# Designing an antibody Fv against a Lactococcus prophage protein

The target is a prophage protein from Lactococcus: MSYVVDKSGDFSDYHEVHKGTCPNRPKVNDSYLIDGDFENDIEAMEYIRRTYPSLQIRPCSSCIDISSR

The starting Fv, numbered sequentially along each chain, is: VH: EVQLVQSGAEVKKPGESLKISCKGSGYDFTKYAMGWVRQMPGKGLEWMGIIFPYNSSIRYSPSFQGQVTISADKSITTAYLQWSSLKASDTAMYYCARLPVLMSPDFKDLWGQGTLVTVSS VL: DIVMTQTPLSSPVTLGQPASISCRSSQSIEDKDSYSVVSWLQQRPGQPPRLLIYEISDRASGVPDRFSGSGAGTDFTLKISRVEAEDVGVYYCMQISDKTRTFGGGTKVEIK

The two are predicted to dock like this:
């Protein structure tokens, strides 16, 4: 499963993370592709946070499920 | 120093096995995917596959699925490309690459120097 | 699988003049059922490739601003605004999707 991150960020400089298939994902030119296979959304979010620690991210409320581990 | 260093050139006969290596240094090996690219003499680039050392996932291009084995050893920060039985058509330059697919302004792509494999009968 | 078709195969260019390289994908990269991006690589004679442009239009670190990328849908372009001697080599587009990666056939840029 591929993930994408909104390039622009929001008002508070948070960049939203989506599944690549998310209907609400940014357009291609406004997103970065995270090139990796992950078992679940929690693993993907942890990878992004660890790899890009200065990037403030939050999950898309509709396509990313971090409610349980 | 951040670099990828590949194993030396190989001269082999059809039917022999081969395992070539790509050692990454100077960075966290588990943060990035490692790809393998073939370039046959006088030809363009062909994507072979990619390994993600973070969780050991592997994705092969369809034409290379079942033709090669990609692996990595995290403890020595090394990726591998392996054939069980070489063919003359495997004669090519093979590159390993750490390519960015992400927004880091300081991310730099890394390429190994290439490993020339010659398979001749 | 997505096929990337590059034109021209060879682009002989006078120093200081522009060059334009096209890449066409067999499927739209903005299809709702898949996600993909296009990158551009340069391979100078006798060297490994290097990344020039990632994610359609973003220049890689250390790449001069005379290189620019653009495109949408199935049509993508790499432009060199003023070709320099160091720009000689073969240029490849590459699509990256959630399933695979595919190179175009390459375009040789040379000084005439």
């Amino acid at each position: 499963m591929s993930y994408v991150v909104d390039k622009s960020g929001d008002f508070s400089d948070y960049h939203e993370v989506h599944k690549g298939t998310c209907p609400n994902r940014p357009k291609v030119n406004d997103s970065y592709l995270i090139d990796g296979d992950f078992e679940n959304d929690i693993e993907a979010m942890e990878y992004i946070r660890r790899t890009y620690p200065s990037l403030q991210i939050r999950p898309c409320s509709s396509c990313i499920d971090i409610s349980s581990r | 120093e951040v670099q990828l260093v590949q194993s030396g050139a190989e001269v082999k006969k059809p039917g022999e096995s081969l395992k070539i290596s790509c050692k990454g240094s100077g960075y966290d090996f588990t943060k990035y995917a490692m790809g393998w690219v073939r370039q046959m003499p006088g030809k363009g680039l062909e994507w072979m596959g990619i390994i993600f050392p973070y969780n050991s996932s592997i994705r092969y291009s369809p034409s290379f699925q079942g033709q090669v084995t990609i692996s990595a050893d995290k403890s020595i920060t090394t990726a591998y490309l392996q054939w069980s039985s070489l063919k003359a058509s495997d004669t090519a330059m093979y590159y390993c690459a750490r390519l960015p697919v992400l927004m880091s302004p300081d991310f730099k792509d890394l390429w190994g120097q290439g490993t020339l494999v010659t398979v001749s009968s | 699988d997505i096929v990337m078709t590059q034109t021209p195969l060879s682009s002989p260019v006078t120093l200081g003049q522009p060059a334009s390289i096209s890449c066409r994908s067999s499927q739209s990269i903005e299809d709702k059922d898949s996600y993909s991006v296009v990158s551009w690589l340069q391979q100078r004679p006798g060297q490994p490739p290097r990344l020039l442009i990632y994610e359609i239009s973003d220049r890689a670190s250390g790449v001069p601003d005379r290189f620019s990328g653009s495109g949408a849908g199935t049509d993508f372009t790499l432009k060199i605004s003023r070709v320099e001697a160091e720009d000689v080599g073969v240029y490849y587009c590459m699509q990256i999707s959630d399933k695979t990666r595919t190179f175009g056939g390459g375009t040789k840029v040379e000084i005439k």

Nothing here comes from an experiment: every structure and every effect on binding is computed.

## Heavy-chain A33R

Heavy-chain Ala33, in CDR-H1, only grazes the target's Asp35. Here A33R raises predicted binding by a wide margin, and the variant becomes the incumbent, the design on which later replacements are made.

The arginine forms salt bridges with target Asp35 and Asp37, hydrogen-bonds to the Asp35 backbone and rests against Asp35 and Gly36. Reaching this acidic loop with a positive charge probably outweighs the contacts lost between heavy-chain Val101 and target Asp35, and between heavy-chain Met103 and target Tyr32.

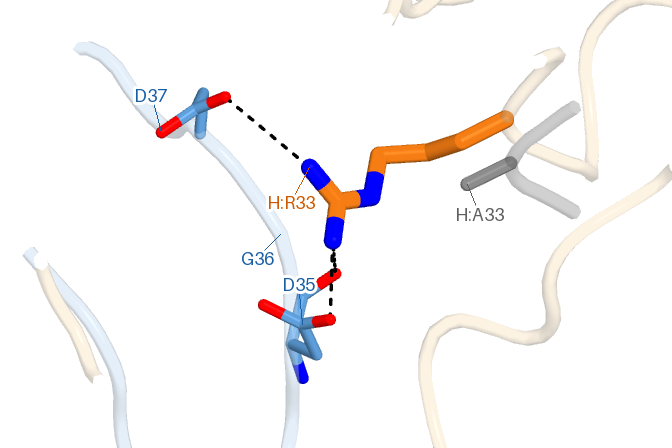
Heavy-chain A33R, with the old side chain in gray, the new one in orange, and target Asp35, Gly36 and Asp37 in blue. Here and below, any dashes link polar atoms that lie close in one sampled model; the text counts only contacts that most of the models share.

## Light-chain D31S

In CDR-L1, light-chain Asp31 hydrogen-bonds through its backbone to target Arg25. Set against the incumbent, the D31S variant is predicted to bind about the same, and it is not kept.

Serine makes the same bond, while heavy-chain Ser104 picks up contact with target Tyr32. A backbone interaction plausibly cares little which of these side chains is attached.

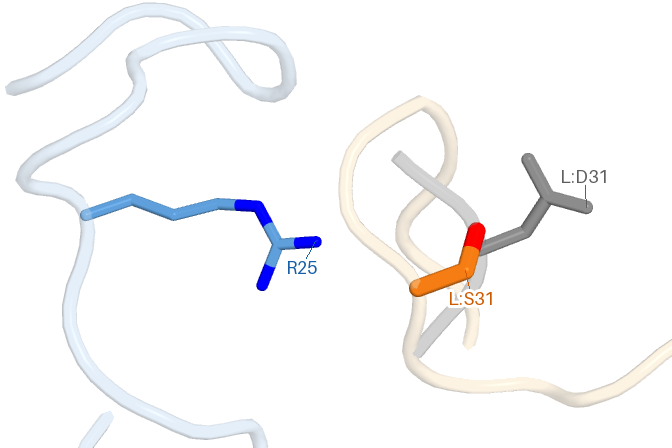
Light-chain D31S beside target Arg25.

## Heavy-chain K108Q

Heavy-chain Lys108 lies in CDR-H3 and has no lasting contact with the target. The K108Q replacement leaves modelled affinity essentially untouched, so the lysine stays.

Glutamine does not engage the target either, which suggests that this charge matters little to the interface.

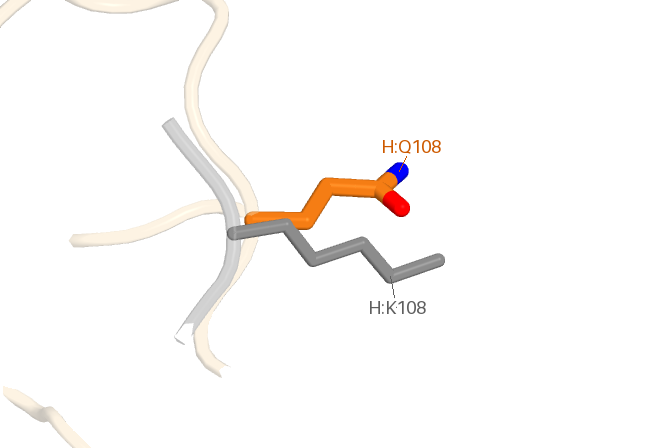
Heavy-chain K108Q, with no target residue near enough to draw.

## Light-chain I29L

Light-chain Ile29, in CDR-L1, brushes target Val28. For I29L, the predicted call is no real difference, and the incumbent stands.

Leucine loses that faint contact, and heavy-chain Val101 comes to rest on target Gly36. The isoleucine's touch was probably contributing little.

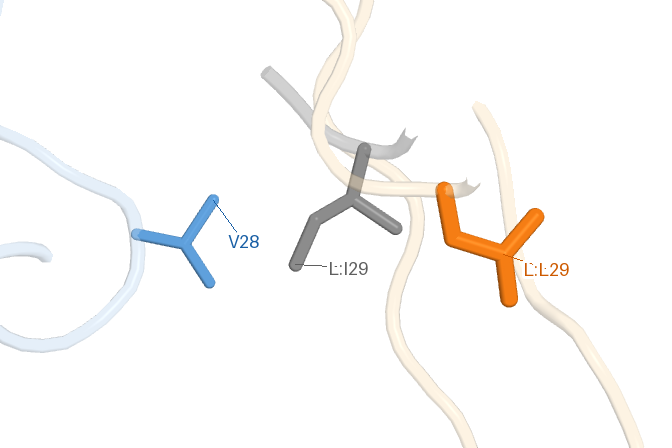
Light-chain I29L near target Val28.

## Heavy-chain L99S + light-chain V37F

Heavy-chain Leu99 in CDR-H3 has no persistent target partner, while light-chain Val37 in CDR-L1 skims target Val28 and Leu33. L99S + V37F is expected to leave affinity about where it was, and neither replacement is carried forward.

The phenylalanine settles against Val28 and Leu33, and the serine just reaches target Asp35. Heavy-chain Asn55 meanwhile loses a hydrogen bond to target Glu43. These changes may cancel, or each may simply be minor.

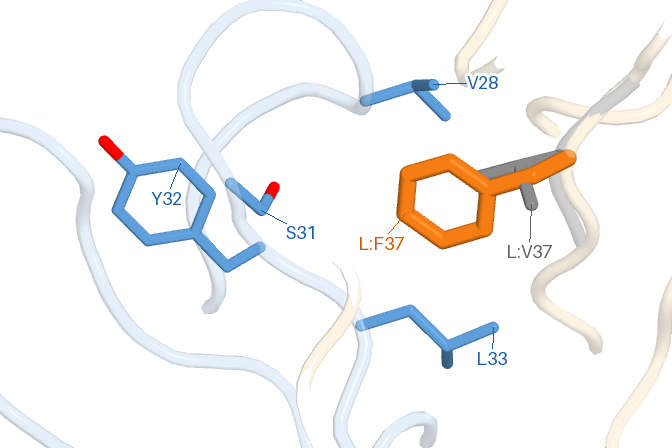
Light-chain V37F among target Val28, Ser31, Tyr32 and Leu33.

## Heavy-chain F52R

In the incumbent, heavy-chain Phe52 of CDR-H2 lies against target Phe38 and Tyr47. Here F52R sharply lowers predicted binding, so the phenylalanine remains.

The variant cannot be placed reliably on the target, leaving no new contacts to read. A reasonable inference is that this aromatic patch suits a nonpolar ring much better than a charge, despite the acidic residues nearby.

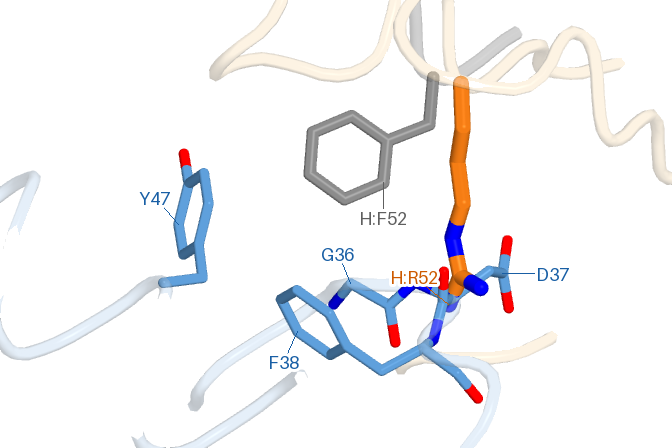
Heavy-chain F52R laid onto the earlier design's pose, with target Gly36, Asp37, Phe38 and Tyr47.

## Light-chain I29T + D58N

Light-chain Ile29 makes its glancing contact with target Val28, and light-chain Asp58 in CDR-L2 forms a salt bridge with target Lys7. Compared with the incumbent, the I29T + D58N variant is predicted to bind tighter. It takes over, carrying both replacements forward.

Neither new residue holds a steady contact with the target. Light-chain Ile96 gains contact with target Met1, while light-chain Asp98 leaves target Ser2. These contacts do not explain the improvement, and neither replacement can be credited alone.

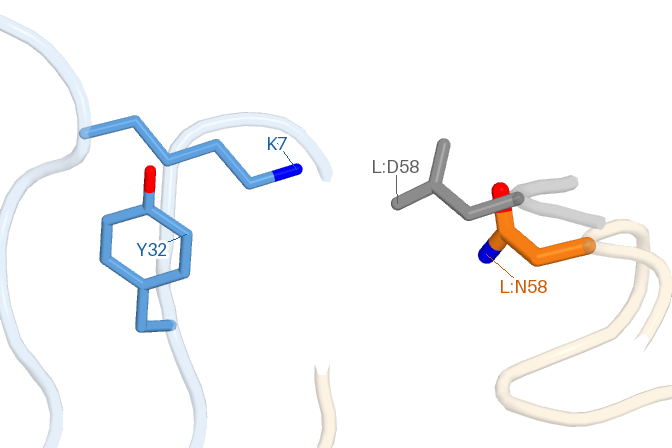
Light-chain D58N with target Lys7 and Tyr32.

## Heavy-chain F52R + L102Y

Heavy-chain Phe52 still rests on target Phe38 and Tyr47. Heavy-chain Leu102, in CDR-H3, nestles among target Tyr32, Ile34 and Tyr52, and its backbone hydrogen-bonds to that last tyrosine. The F52R + L102Y pair severely compromises computed affinity and is dropped.

No trustworthy bound structure emerges. Since F52R caused a large predicted loss by itself, it could account for this one, and the effect of L102Y remains unknown.

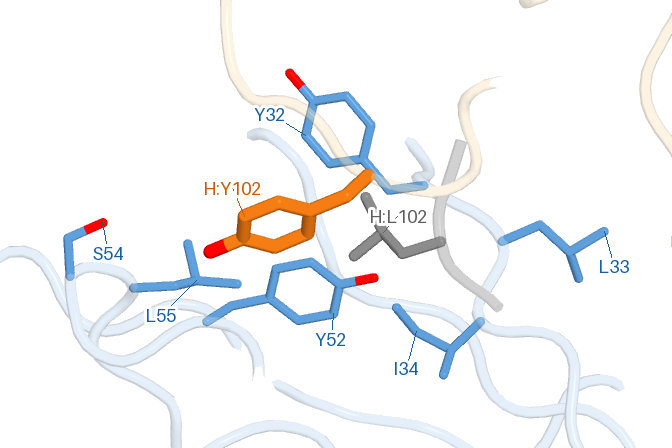
Heavy-chain L102Y with target Tyr32, Leu33, Ile34, Tyr52, Ser54 and Leu55.

## Heavy-chain Y54R + light-chain D98H

Heavy-chain Tyr54, in CDR-H2, leans on Glu43 and Tyr47 of the target's helix. Light-chain Asp98, in CDR-L3, touches target Met1. For Y54R + D98H, the predicted call is much worse, and the incumbent holds.

The bound arrangement is again too uncertain to interpret. Losing a flat ring against the helix is one plausible cause, but the light-chain replacement could also be responsible.

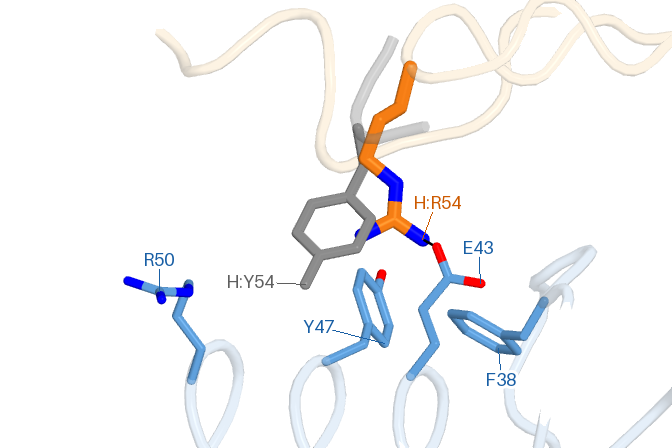
Heavy-chain Y54R with target Phe38, Glu43, Tyr47 and Arg50.

## Heavy-chain N55R

Heavy-chain Asn55, in CDR-H2, hydrogen-bonds to target Glu43 and the backbone of target Asp37. N55R is expected to lower affinity greatly, and it is not adopted.

The arginine forms salt bridges with target Glu39 and Glu43 and lies along Asp37, Phe38 and Glu39. But the antibody shifts. Although heavy-chain Arg33 gains a salt bridge with target Asp37, it and heavy-chain Val101 lose their hydrogen bonds to the target's Asp35 backbone, and Val101 leaves target Tyr47. The longer side chain seems to buy its charge pairs at the expense of a more valuable fit.

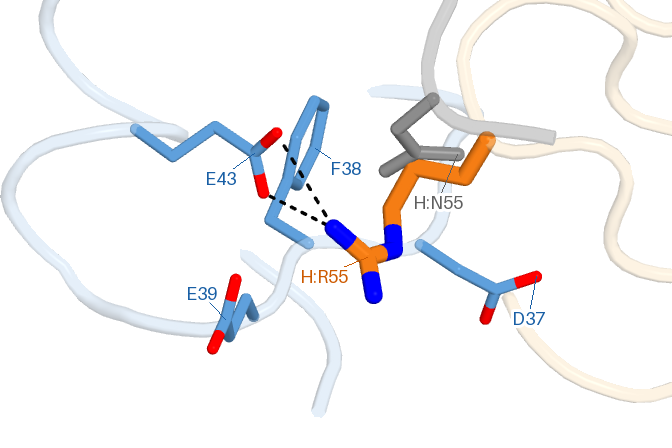
Heavy-chain N55R with target Asp37, Phe38, Glu39 and Glu43.

## Light-chain V37F

Light-chain Val37 now sits just within reach of target Met1, Val28 and Leu33. Here V37F alone keeps predicted binding roughly steady, so the valine is retained.

The ring contacts target Val4, Val28, Ser31 and Leu33. Other gains include a salt bridge from light-chain Glu30 to target Arg25, but light-chain Ile96 and Asp98 let go of target Met1. As in the earlier variant with this replacement, extra bulk appears to be tolerated without a net benefit.

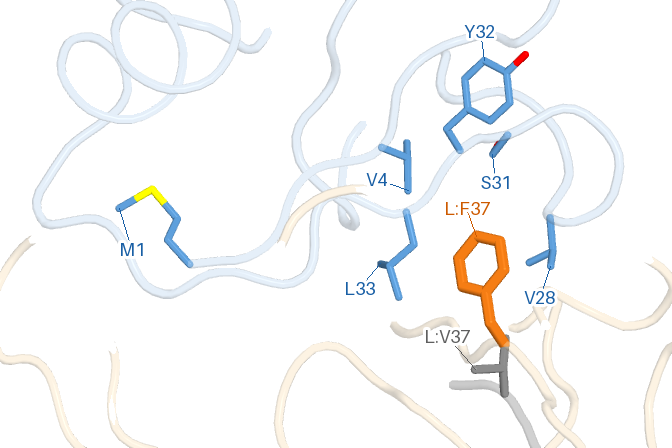
Light-chain V37F with target Met1, Val4, Val28, Ser31, Tyr32 and Leu33.

## Heavy-chain F52Y

F52Y adds a hydroxyl to heavy-chain Phe52, the ring facing target Phe38 and Tyr47. Next to the incumbent, this variant is predicted to bind far more weakly, and it is discarded.

Without a dependable model of the complex, the reason is tentative. The site may lack room for a longer side chain or partners for a polar tip, either of which would fit both tyrosine and arginine.

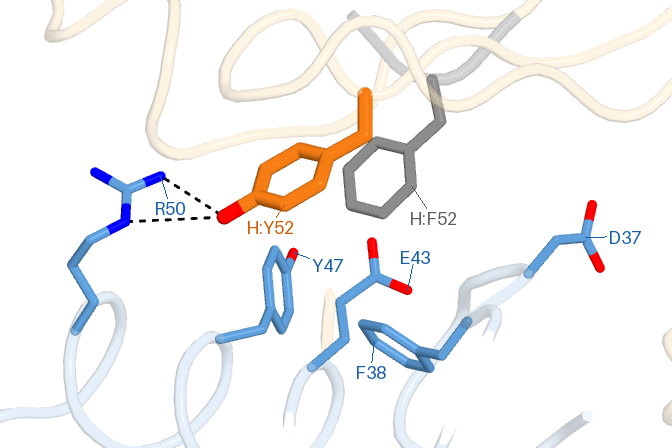
Heavy-chain F52Y with target Asp37, Phe38, Glu43, Tyr47 and Arg50.

## Heavy-chain R33K + V101L

Heavy-chain Arg33 holds target Asp35 through a salt bridge, close packing and a hydrogen bond to its backbone. Heavy-chain Val101, in CDR-H3, bonds backbone to backbone with the same aspartate and touches target Tyr47. The R33K + V101L pair reduces modelled affinity and is left behind.

Lysine preserves the salt bridge and hydrogen bond but loses the packing. Leucine keeps valine's contacts and also presses on target Asp35, Gly36 and Phe38. Arginine's broad, flat tip may fit better, or leucine may crowd the loop; this variant cannot separate the two.

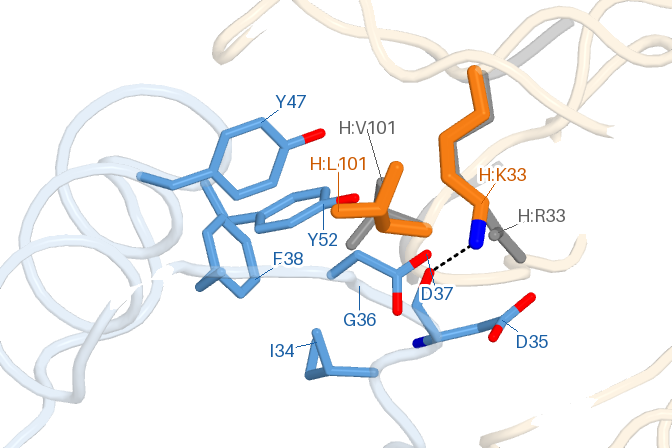
Heavy-chain R33K + V101L with target Ile34, Asp35, Gly36, Asp37, Phe38, Tyr47 and Tyr52.

## Heavy-chain R59Y

Heavy-chain Arg59, in CDR-H2, forms a salt bridge with target Asp37. R59Y is expected to cut affinity steeply, so the arginine stays.

Tyrosine finds no stable partner. Heavy-chain Phe52 and Ser57 move against target Asp37, but heavy-chain Arg33 and Val101 lose their bonds to the target's Asp35 backbone. The original salt bridge may therefore help align the whole acidic loop.

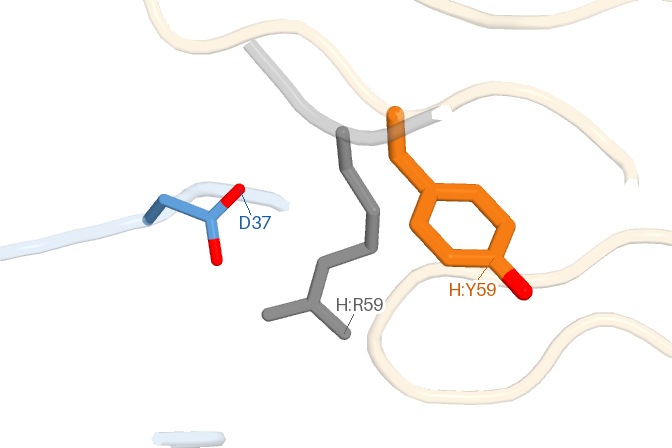
Heavy-chain R59Y beside target Asp37.

## Heavy-chain R33A + L99P

R33A returns heavy-chain Arg33, the partner of target Asp35, to alanine. L99P replaces heavy-chain Leu99, which has no regular target contact. The predicted call for the pair is far worse, and the incumbent is unchanged.

Alanine scarcely reaches Asp35, although proline rests against it. The antibody shifts, parting heavy-chain Tyr54 from target Glu43 and costing heavy-chain Val101 its bond to target Asp35 and its contact with Tyr47. Losing the arginine is a likely cause, given the effect of A33R alone, but proline may also distort CDR-H3.

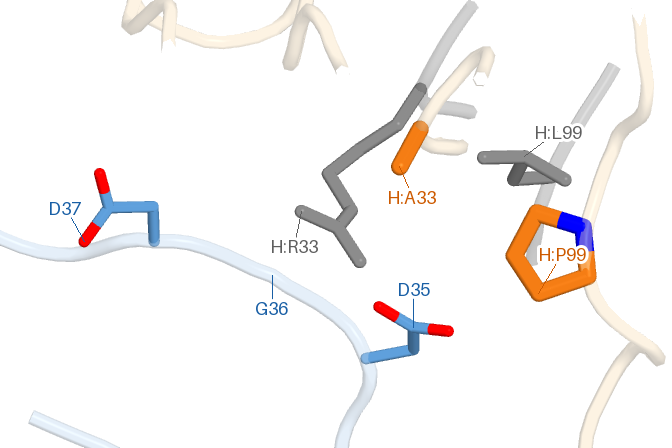
Heavy-chain R33A + L99P with target Asp35, Gly36 and Asp37.

## Heavy-chain A33R + light-chain I29T + D58N

The best design overall combines these replacements. It is predicted to bind far better than the start, with moderate confidence in the modelled interface.

Its sequence is: VH: EVQLVQSGAEVKKPGESLKISCKGSGYDFTKYRMGWVRQMPGKGLEWMGIIFPYNSSIRYSPSFQGQVTISADKSITTAYLQWSSLKASDTAMYYCARLPVLMSPDFKDLWGQGTLVTVSS VL: DIVMTQTPLSSPVTLGQPASISCRSSQSTEDKDSYSVVSWLQQRPGQPPRLLIYEISNRASGVPDRFSGSGAGTDFTLKISRVEAEDVGVYYCMQISDKTRTFGGGTKVEIK

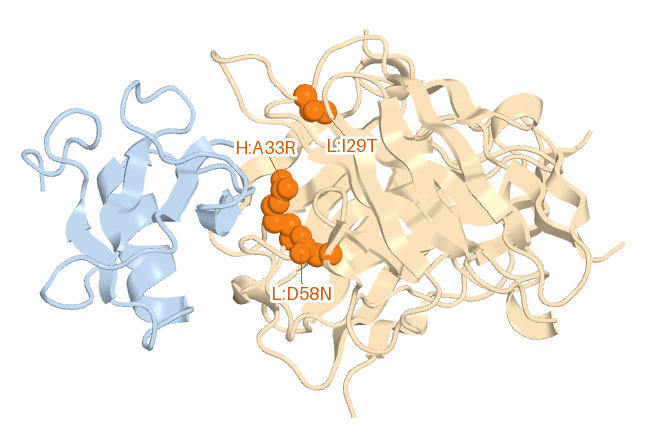
The whole final complex, with the target in pale blue, the binder in pale orange and side chains that differ from the start as orange spheres.

## What this target wants from a binder

The predictions favor well-placed positive charge around the target's acidic loop: heavy-chain Arg33 at Asp35 and heavy-chain Arg59 at Asp37. They also favor an unmodified phenylalanine at heavy-chain position 52, against target Phe38 and Tyr47, and a compact hydrogen-bonding asparagine at heavy-chain position 55.

The heavy-chain aromatic Tyr54 and nonpolar Val101 and Leu102 look worth keeping, though each was changed only alongside another residue. Light-chain Arg101 also pairs with target Asp35, and light-chain Tyr35 spans the target's N-terminus and its Arg25 to Val28 loop, but neither was varied. Light-chain positions 29, 31, 37 and 58 appear more forgiving.

The predictions argue against polar or charged tips at heavy-chain position 52, against removing the arginines that face the acidic loop, and against adding salt bridges that cost the hydrogen bonds to the target's Asp35 backbone.